The target is a VRR-NUC domain-containing protein, with this sequence: MQRENDIERYLVKQMKDLGALCLKWTSPGTRGVPDRIVIYANHVYFVELKAPGKKPRADQVLMIEKIKDRGGEVFVISTKEEVKRFVDNLEDDREEADREYYDWIDERDQDEWFADEED

The starting binder is a 123-residue nanobody: QVQLQESGGGLVQAGGSLRLSCTASGRPDDIEEIGWFRQAPGKEREFVATVEVEGDEPDYADSVKGRFTISRDNAKNTVYLQMNSLKPEDTAVYYCAAIFFVDGAYQFFTLYWGQGTQVTVSS

Predicted starting complex, target first:
Amino acid sequence: MQRENDIERYLVKQMKDLGALCLKWTSPGTRGVPDRIVIYANHVYFVELKAPGKKPRADQVLMIEKIKDRGGEVFVISTKEEVKRFVDNLEDDREEADREYYDWIDERDQDEWFADEED
Amino acid sequence: QVQLQESGGGLVQAGGSLRLSCTASGRPDDIEEIGWFRQAPGKEREFVATVEVEGDEPDYADSVKGRFTISRDNAKNTVYLQMNSLKPEDTAVYYCAAIFFVDGAYQFFTLYWGQGTQVTVSS
Repeated sequence: MQRENDIERYLVKQMKDLGALCLKWTSPGTRGVPDRIVIYANHVYFVELKAPGKKPRADQVLMIEKIKDRGGEVFVISTKEEVKRFVDNLEDDREEADREYYDWIDERDQDEWFADEED
Repeated sequence: QVQLQESGGGLVQAGGSLRLSCTASGRPDDIEEIGWFRQAPGKEREFVATVEVEGDEPDYADSVKGRFTISRDNAKNTVYLQMNSLKPEDTAVYYCAAIFFVDGAYQFFTLYWGQGTQVTVSS
């Protein structure tokens, strides 16, 4: 039986193994913020943790929507299996960012080559 | 596509009562929770009350507990907000919202909003 604290400890361990920051988020005077901020490979992720079978409260749902409306990535995680899928998502995002960077370098280098020749 | 139609807003004297209705259409069987939110001019939208479609325990913001009552009629896909002992600070646009929780890799939810109904409480 998985409890919210067990899931949070597993998340923190997995983020540490991945080399991601996984910091507890508190916001005095603001209700419903997600539990954790995760930073990895040029991405910022917000994580709300719940015990299995539990849903975010309505004030948390509103805050999550406000974050998403402003481009934030928010995940609600309630099982260790969902933590594993979150890790897969982070690794996919990192691999995609790496490919986009190298594609940009190739395009930049090709543009510089043409500009040098034609100027 | 979920559509939400609010009604019942209006002008009322402080201490008075008003009853809001929210009717869901499109795909109402997928809704897990319906609630009311409100937004006063110059303020952020805030939670008021919610009720699960399959449950009996409503939830309320502290500022309205004891004065507001949420109820539902599942046969009509309608949720009501009975507002008693109204105060000028209850003046706001009241929005109905439907919350869908999707079982999956990340337990996603989707929030759909109605168009809003104005409630004005005069002193």

Residues are numbered sequentially along each chain, not by an antibody scheme. None of these binders has been made or assayed, so every structure and binding effect here is a prediction.

The site centers on a target helix carrying A58, V61, L62, I64, E65 and K66, preceded by a loop from K54 to R57. Nearby are a strand with F75, V76 and I77 and a helical surface with E82, R85 and F86. The starting binder covers the first helix with CDR3 and framework side chains, and CDR3 also extends to the strand and to R85. Binder E32, E44 and D59 form salt bridges with target K55, K66 and R57, respectively. Each candidate is built on and compared with the template, meaning the best design so far.

The first candidate is L111A, in CDR3, where the leucine rests against target V61 and E65. Predicted binding is weaker, and the starting design remains the template. The mutant has no reliable pose from which to read contacts, but alanine is probably too short to cover this part of the helix.

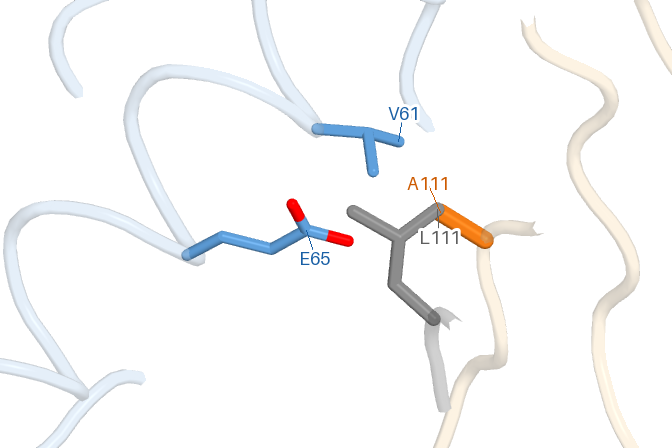
L111A is shown with target V61 and E65, with the old side chain in gray, the new one in orange and target residues in blue. Each close-up shows one of several predicted models, with close polar atoms joined by dashes; the text goes by what most predictions agree on, which may be fewer bonds.

Y106F removes the hydroxyl from a CDR3 tyrosine that contacts target F75, R85 and F86 and hydrogen-bonds to the backbone of R85. The mutation is expected to help, and it enters the template. The phenylalanine keeps those three contacts and adds target I77. The bond to R85 is gone, while the binder backbone here now bonds to target E82. A plain aromatic ring seems to suit this largely nonpolar patch better than one with a polar tip.

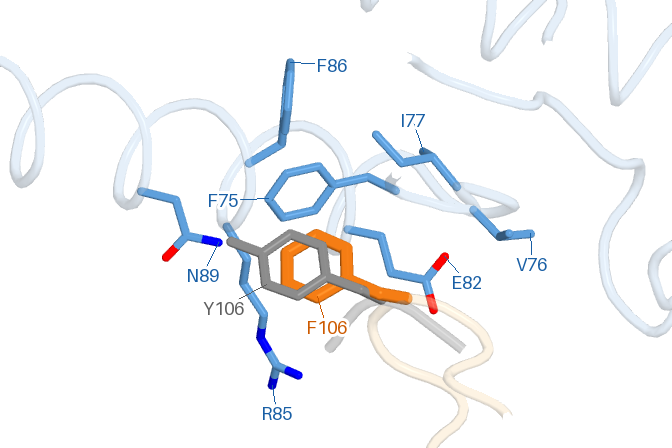
Y106F is shown among target F75, V76, I77, E82, R85, F86 and N89.

G104K puts a long, positive side chain on a CDR3 glycine that only grazes target E82. It is predicted to be neutral and is not kept. The lysine finds no lasting partner, despite the nearby acid. Binder Q107 also loses its contact with target V76 and a hydrogen bond to the K54 backbone, apparently at little net cost.

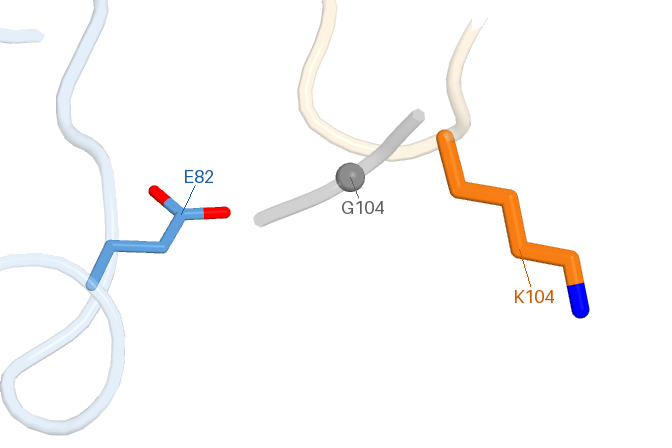
G104K is shown beside target E82.

L111Y places a large aromatic residue where leucine meets target V61 and E65. This is predicted to be strongly deleterious, so leucine stays. The complex cannot be modelled with confidence. Tyrosine may be too bulky or too rigid for the space against the helix.

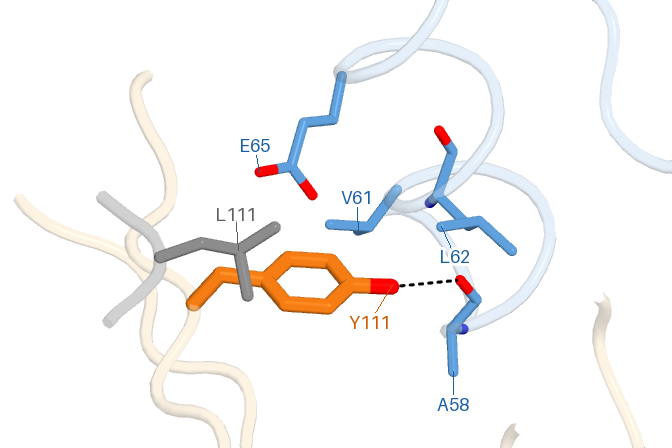
L111Y is shown with target A58, V61, L62 and E65.

T50V/F109L changes two binder residues facing that helix: T50 in CDR2 touches target A58, and F109 in CDR3 lies across V61, I64 and E65. The modelled interaction gets weaker, and neither mutation is kept. With two changes and an uncertain pose, this candidate alone cannot show which is responsible.

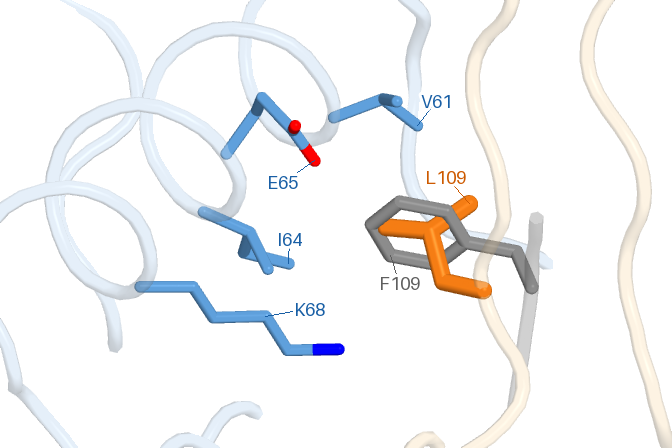
The F109L mutation is shown with target V61, I64, E65 and K68.

L111I swaps the leucine over target V61 and E65 for its isomer. The change is predicted to be tolerated, with no gain, and the template stands. Isoleucine makes the same contacts, which suggests that size and nonpolar character matter more here than exact branching.

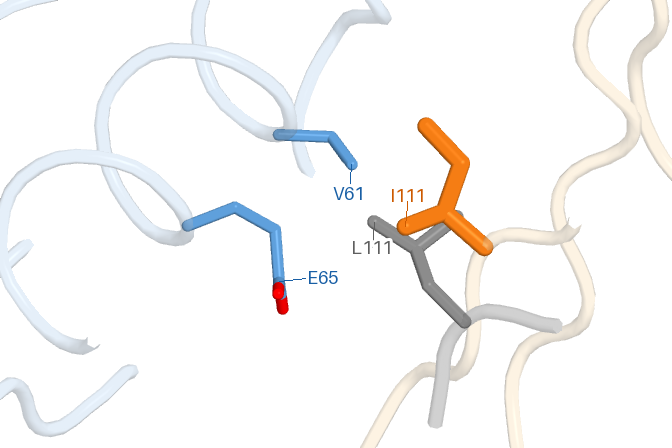
L111I is shown against target V61 and E65.

T50M lengthens the CDR2 side chain that touches target A58. Predicted binding is essentially unchanged, and threonine is retained. Methionine still contacts only A58, while binder Q107 loses its hydrogen bond to the target K54 backbone. The extra length appears to find no further surface to cover.

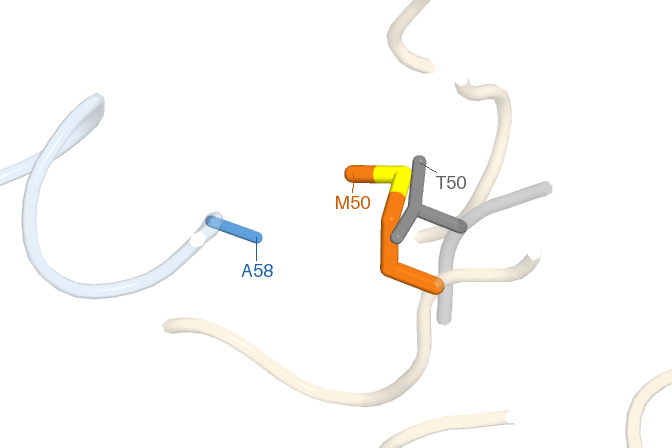
T50M is shown next to target A58.

F109L, now alone, replaces the ring that spans target V61, I64 and E65. It is expected to hurt badly and is dropped. No dependable pose emerges, but leucine plausibly lacks the reach to cover this surface. This mutation could by itself account for the predicted loss with T50V/F109L, while the effect of T50V alone remains unknown.

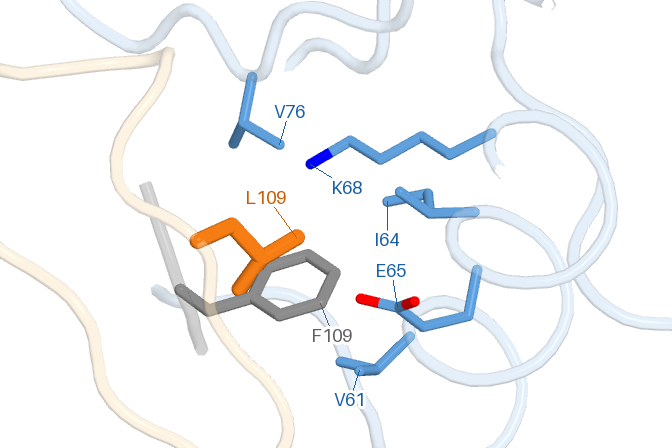
F109L is shown with target V61, I64, E65, K68 and V76.

G104I tries a branched, nonpolar residue at the glycine on the fringe of target E82. It makes no appreciable difference to predicted binding, so glycine stays. Like lysine, isoleucine forms no persistent target contact, suggesting that this side chain sits outside the interface.

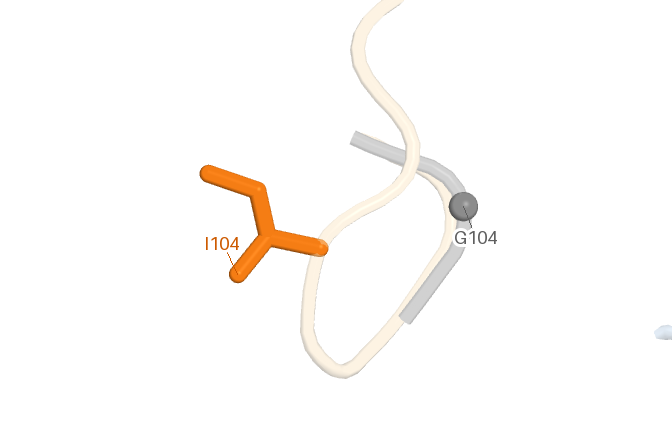
G104I is shown with the old binder laid onto the new pose and no target residue close enough to draw.

D103R/A105E alters two charges in CDR3, where D103 has no stable target contact and A105 touches target R85. The pair is predicted to be beneficial, and both mutations join Y106F in the template. Binder R103 still has no steady partner. Binder E105 lies against target R85 and adds a backbone hydrogen bond to it. An acid near that arginine is chemically reasonable, but no salt bridge appears, and neither mutation can be credited separately.

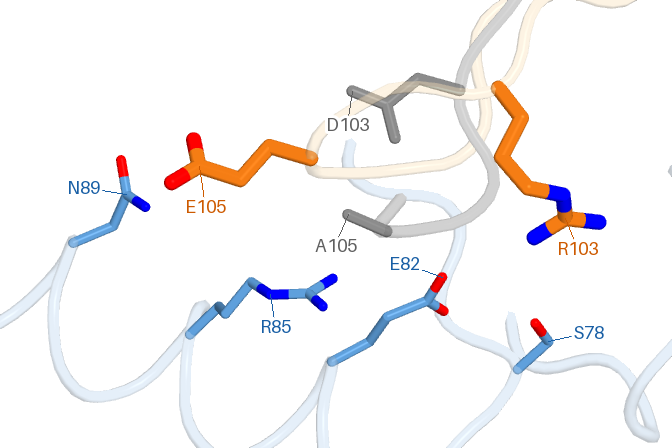
D103R/A105E is shown with target S78, E82, R85 and N89.

F109M puts a flexible, nonpolar chain in place of the ring on target V61, I64 and E65. The predicted effect is neutral, and the template keeps phenylalanine. Methionine holds V61 and I64 and trades E65 for P56; elsewhere, a salt bridge from binder D62 to target R31 disappears. Aromaticity therefore seems dispensable. Methionine may be long enough to cover a surface that leucine cannot.

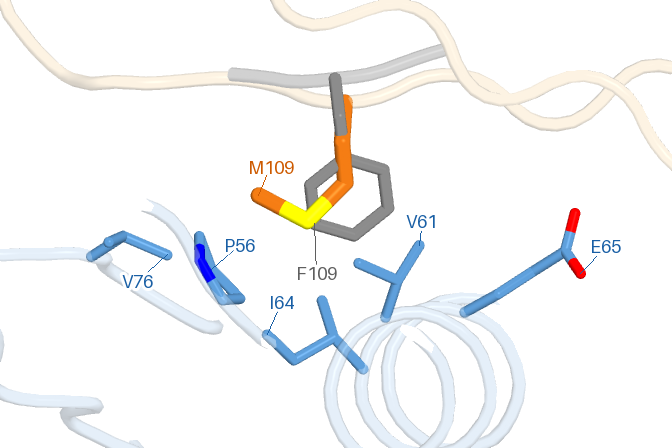
F109M is shown with target P56, V61, I64, E65 and V76.

Q107L replaces a CDR3 glutamine that, in the current template, lies against target K55 and V76. Predicted binding is stronger, and the mutation is carried forward. Leucine touches the same two residues, so the gain probably comes from better-matched chemistry: valine and the hydrocarbon stem of lysine suit a nonpolar neighbor more than an amide.

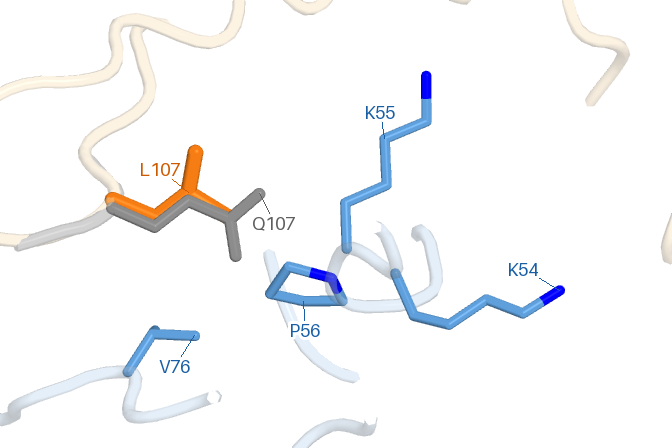
Q107L is shown with target K54, K55, P56 and V76.

E33L removes a charge from CDR1, at a glutamate that only brushes target K55 and A58. The modelled interaction is about as strong as before, and glutamate is kept. Leucine makes just a glancing contact with target P56. Binder F37 gains contact with target A58 while binder L111 loses V61, shifts that may offset each other.

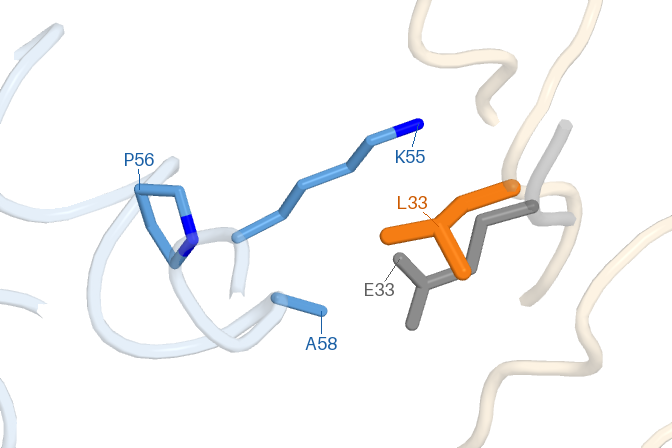
E33L is shown near target K55, P56 and A58.

L111Y returns on the updated template, again replacing the leucine on target V61 and E65. It is predicted to be highly damaging here too, and is discarded. This time there is a usable pose, in which tyrosine touches both residues, so the contacts do not explain the loss. A poor fit of the larger ring remains the likely cause.

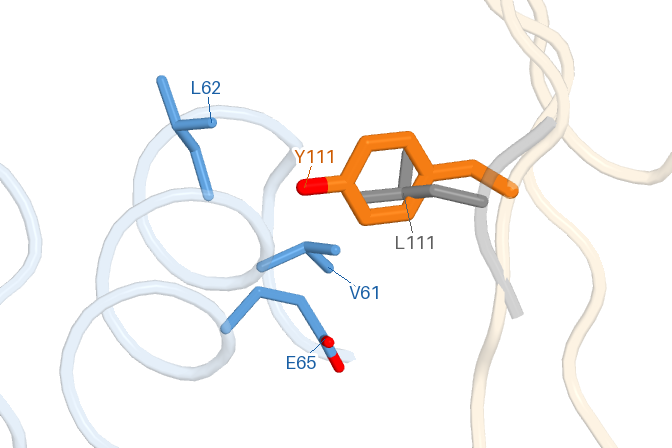
L111Y is shown with target V61, L62 and E65.

F108T puts a small, polar residue in place of a CDR3 phenylalanine that has no sustained target contact. It is predicted to be advantageous and joins the template. Threonine makes no steady contact either, but binder E33 gains a salt bridge with target K55. The effect may be indirect, through the way the loops settle, though the contacts do not establish this.

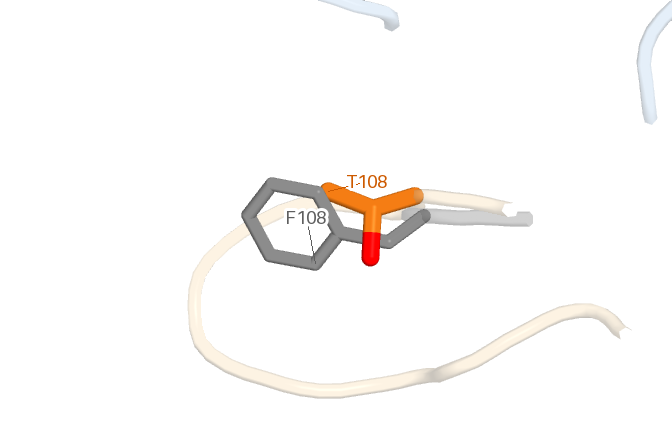
F108T is shown with no target residue close enough to draw.

The best design overall carries D103R/A105E/Y106F/Q107L/F108T, all in CDR3. Its interface is modelled with confidence, and its predicted binding is much stronger than that of the starting nanobody.

Its sequence is: QVQLQESGGGLVQAGGSLRLSCTASGRPDDIEEIGWFRQAPGKEREFVATVEVEGDEPDYADSVKGRFTISRDNAKNTVYLQMNSLKPEDTAVYYCAAIFFVRGEFLTFTLYWGQGTQVTVSS

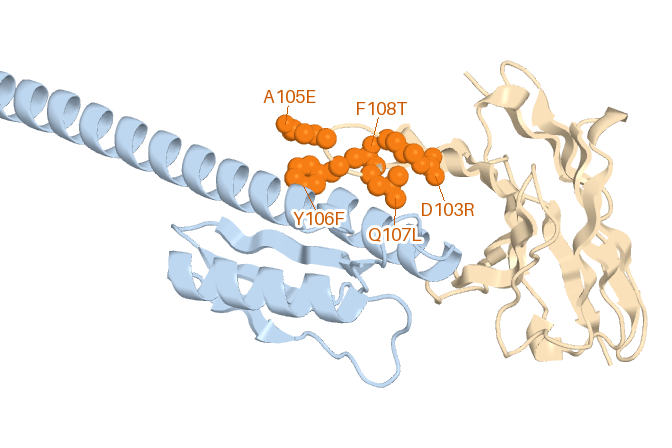
The whole final complex is shown with the target in pale blue, the binder in pale orange and the side chains that differ from the start as orange spheres.

For this target, the predictions favor well-fitted nonpolar cover over the helix around V61. Binder position 109 works with phenylalanine or methionine, and position 111 with leucine or isoleucine. Avoid leucine at 109 and alanine or tyrosine at 111. Binder F37, F47, T50, I99, F101 and W113 complete the cover around target A58, V61 and L62, though of these only T50 is varied.

Away from that helix, the predictions favor phenylalanine at binder 106, against target F75, I77 and F86, and leucine at 107, against target K55 and V76. They also favor the R103/E105 pair, with E105 on target R85, and threonine over phenylalanine at 108. In the final model, binder E33 and E52 pair with target K55 and binder E44 with target K66, although the individual value of these salt bridges is not established. The side chains tried at binder 104, methionine at 50 and leucine at 33 offer no predicted gain.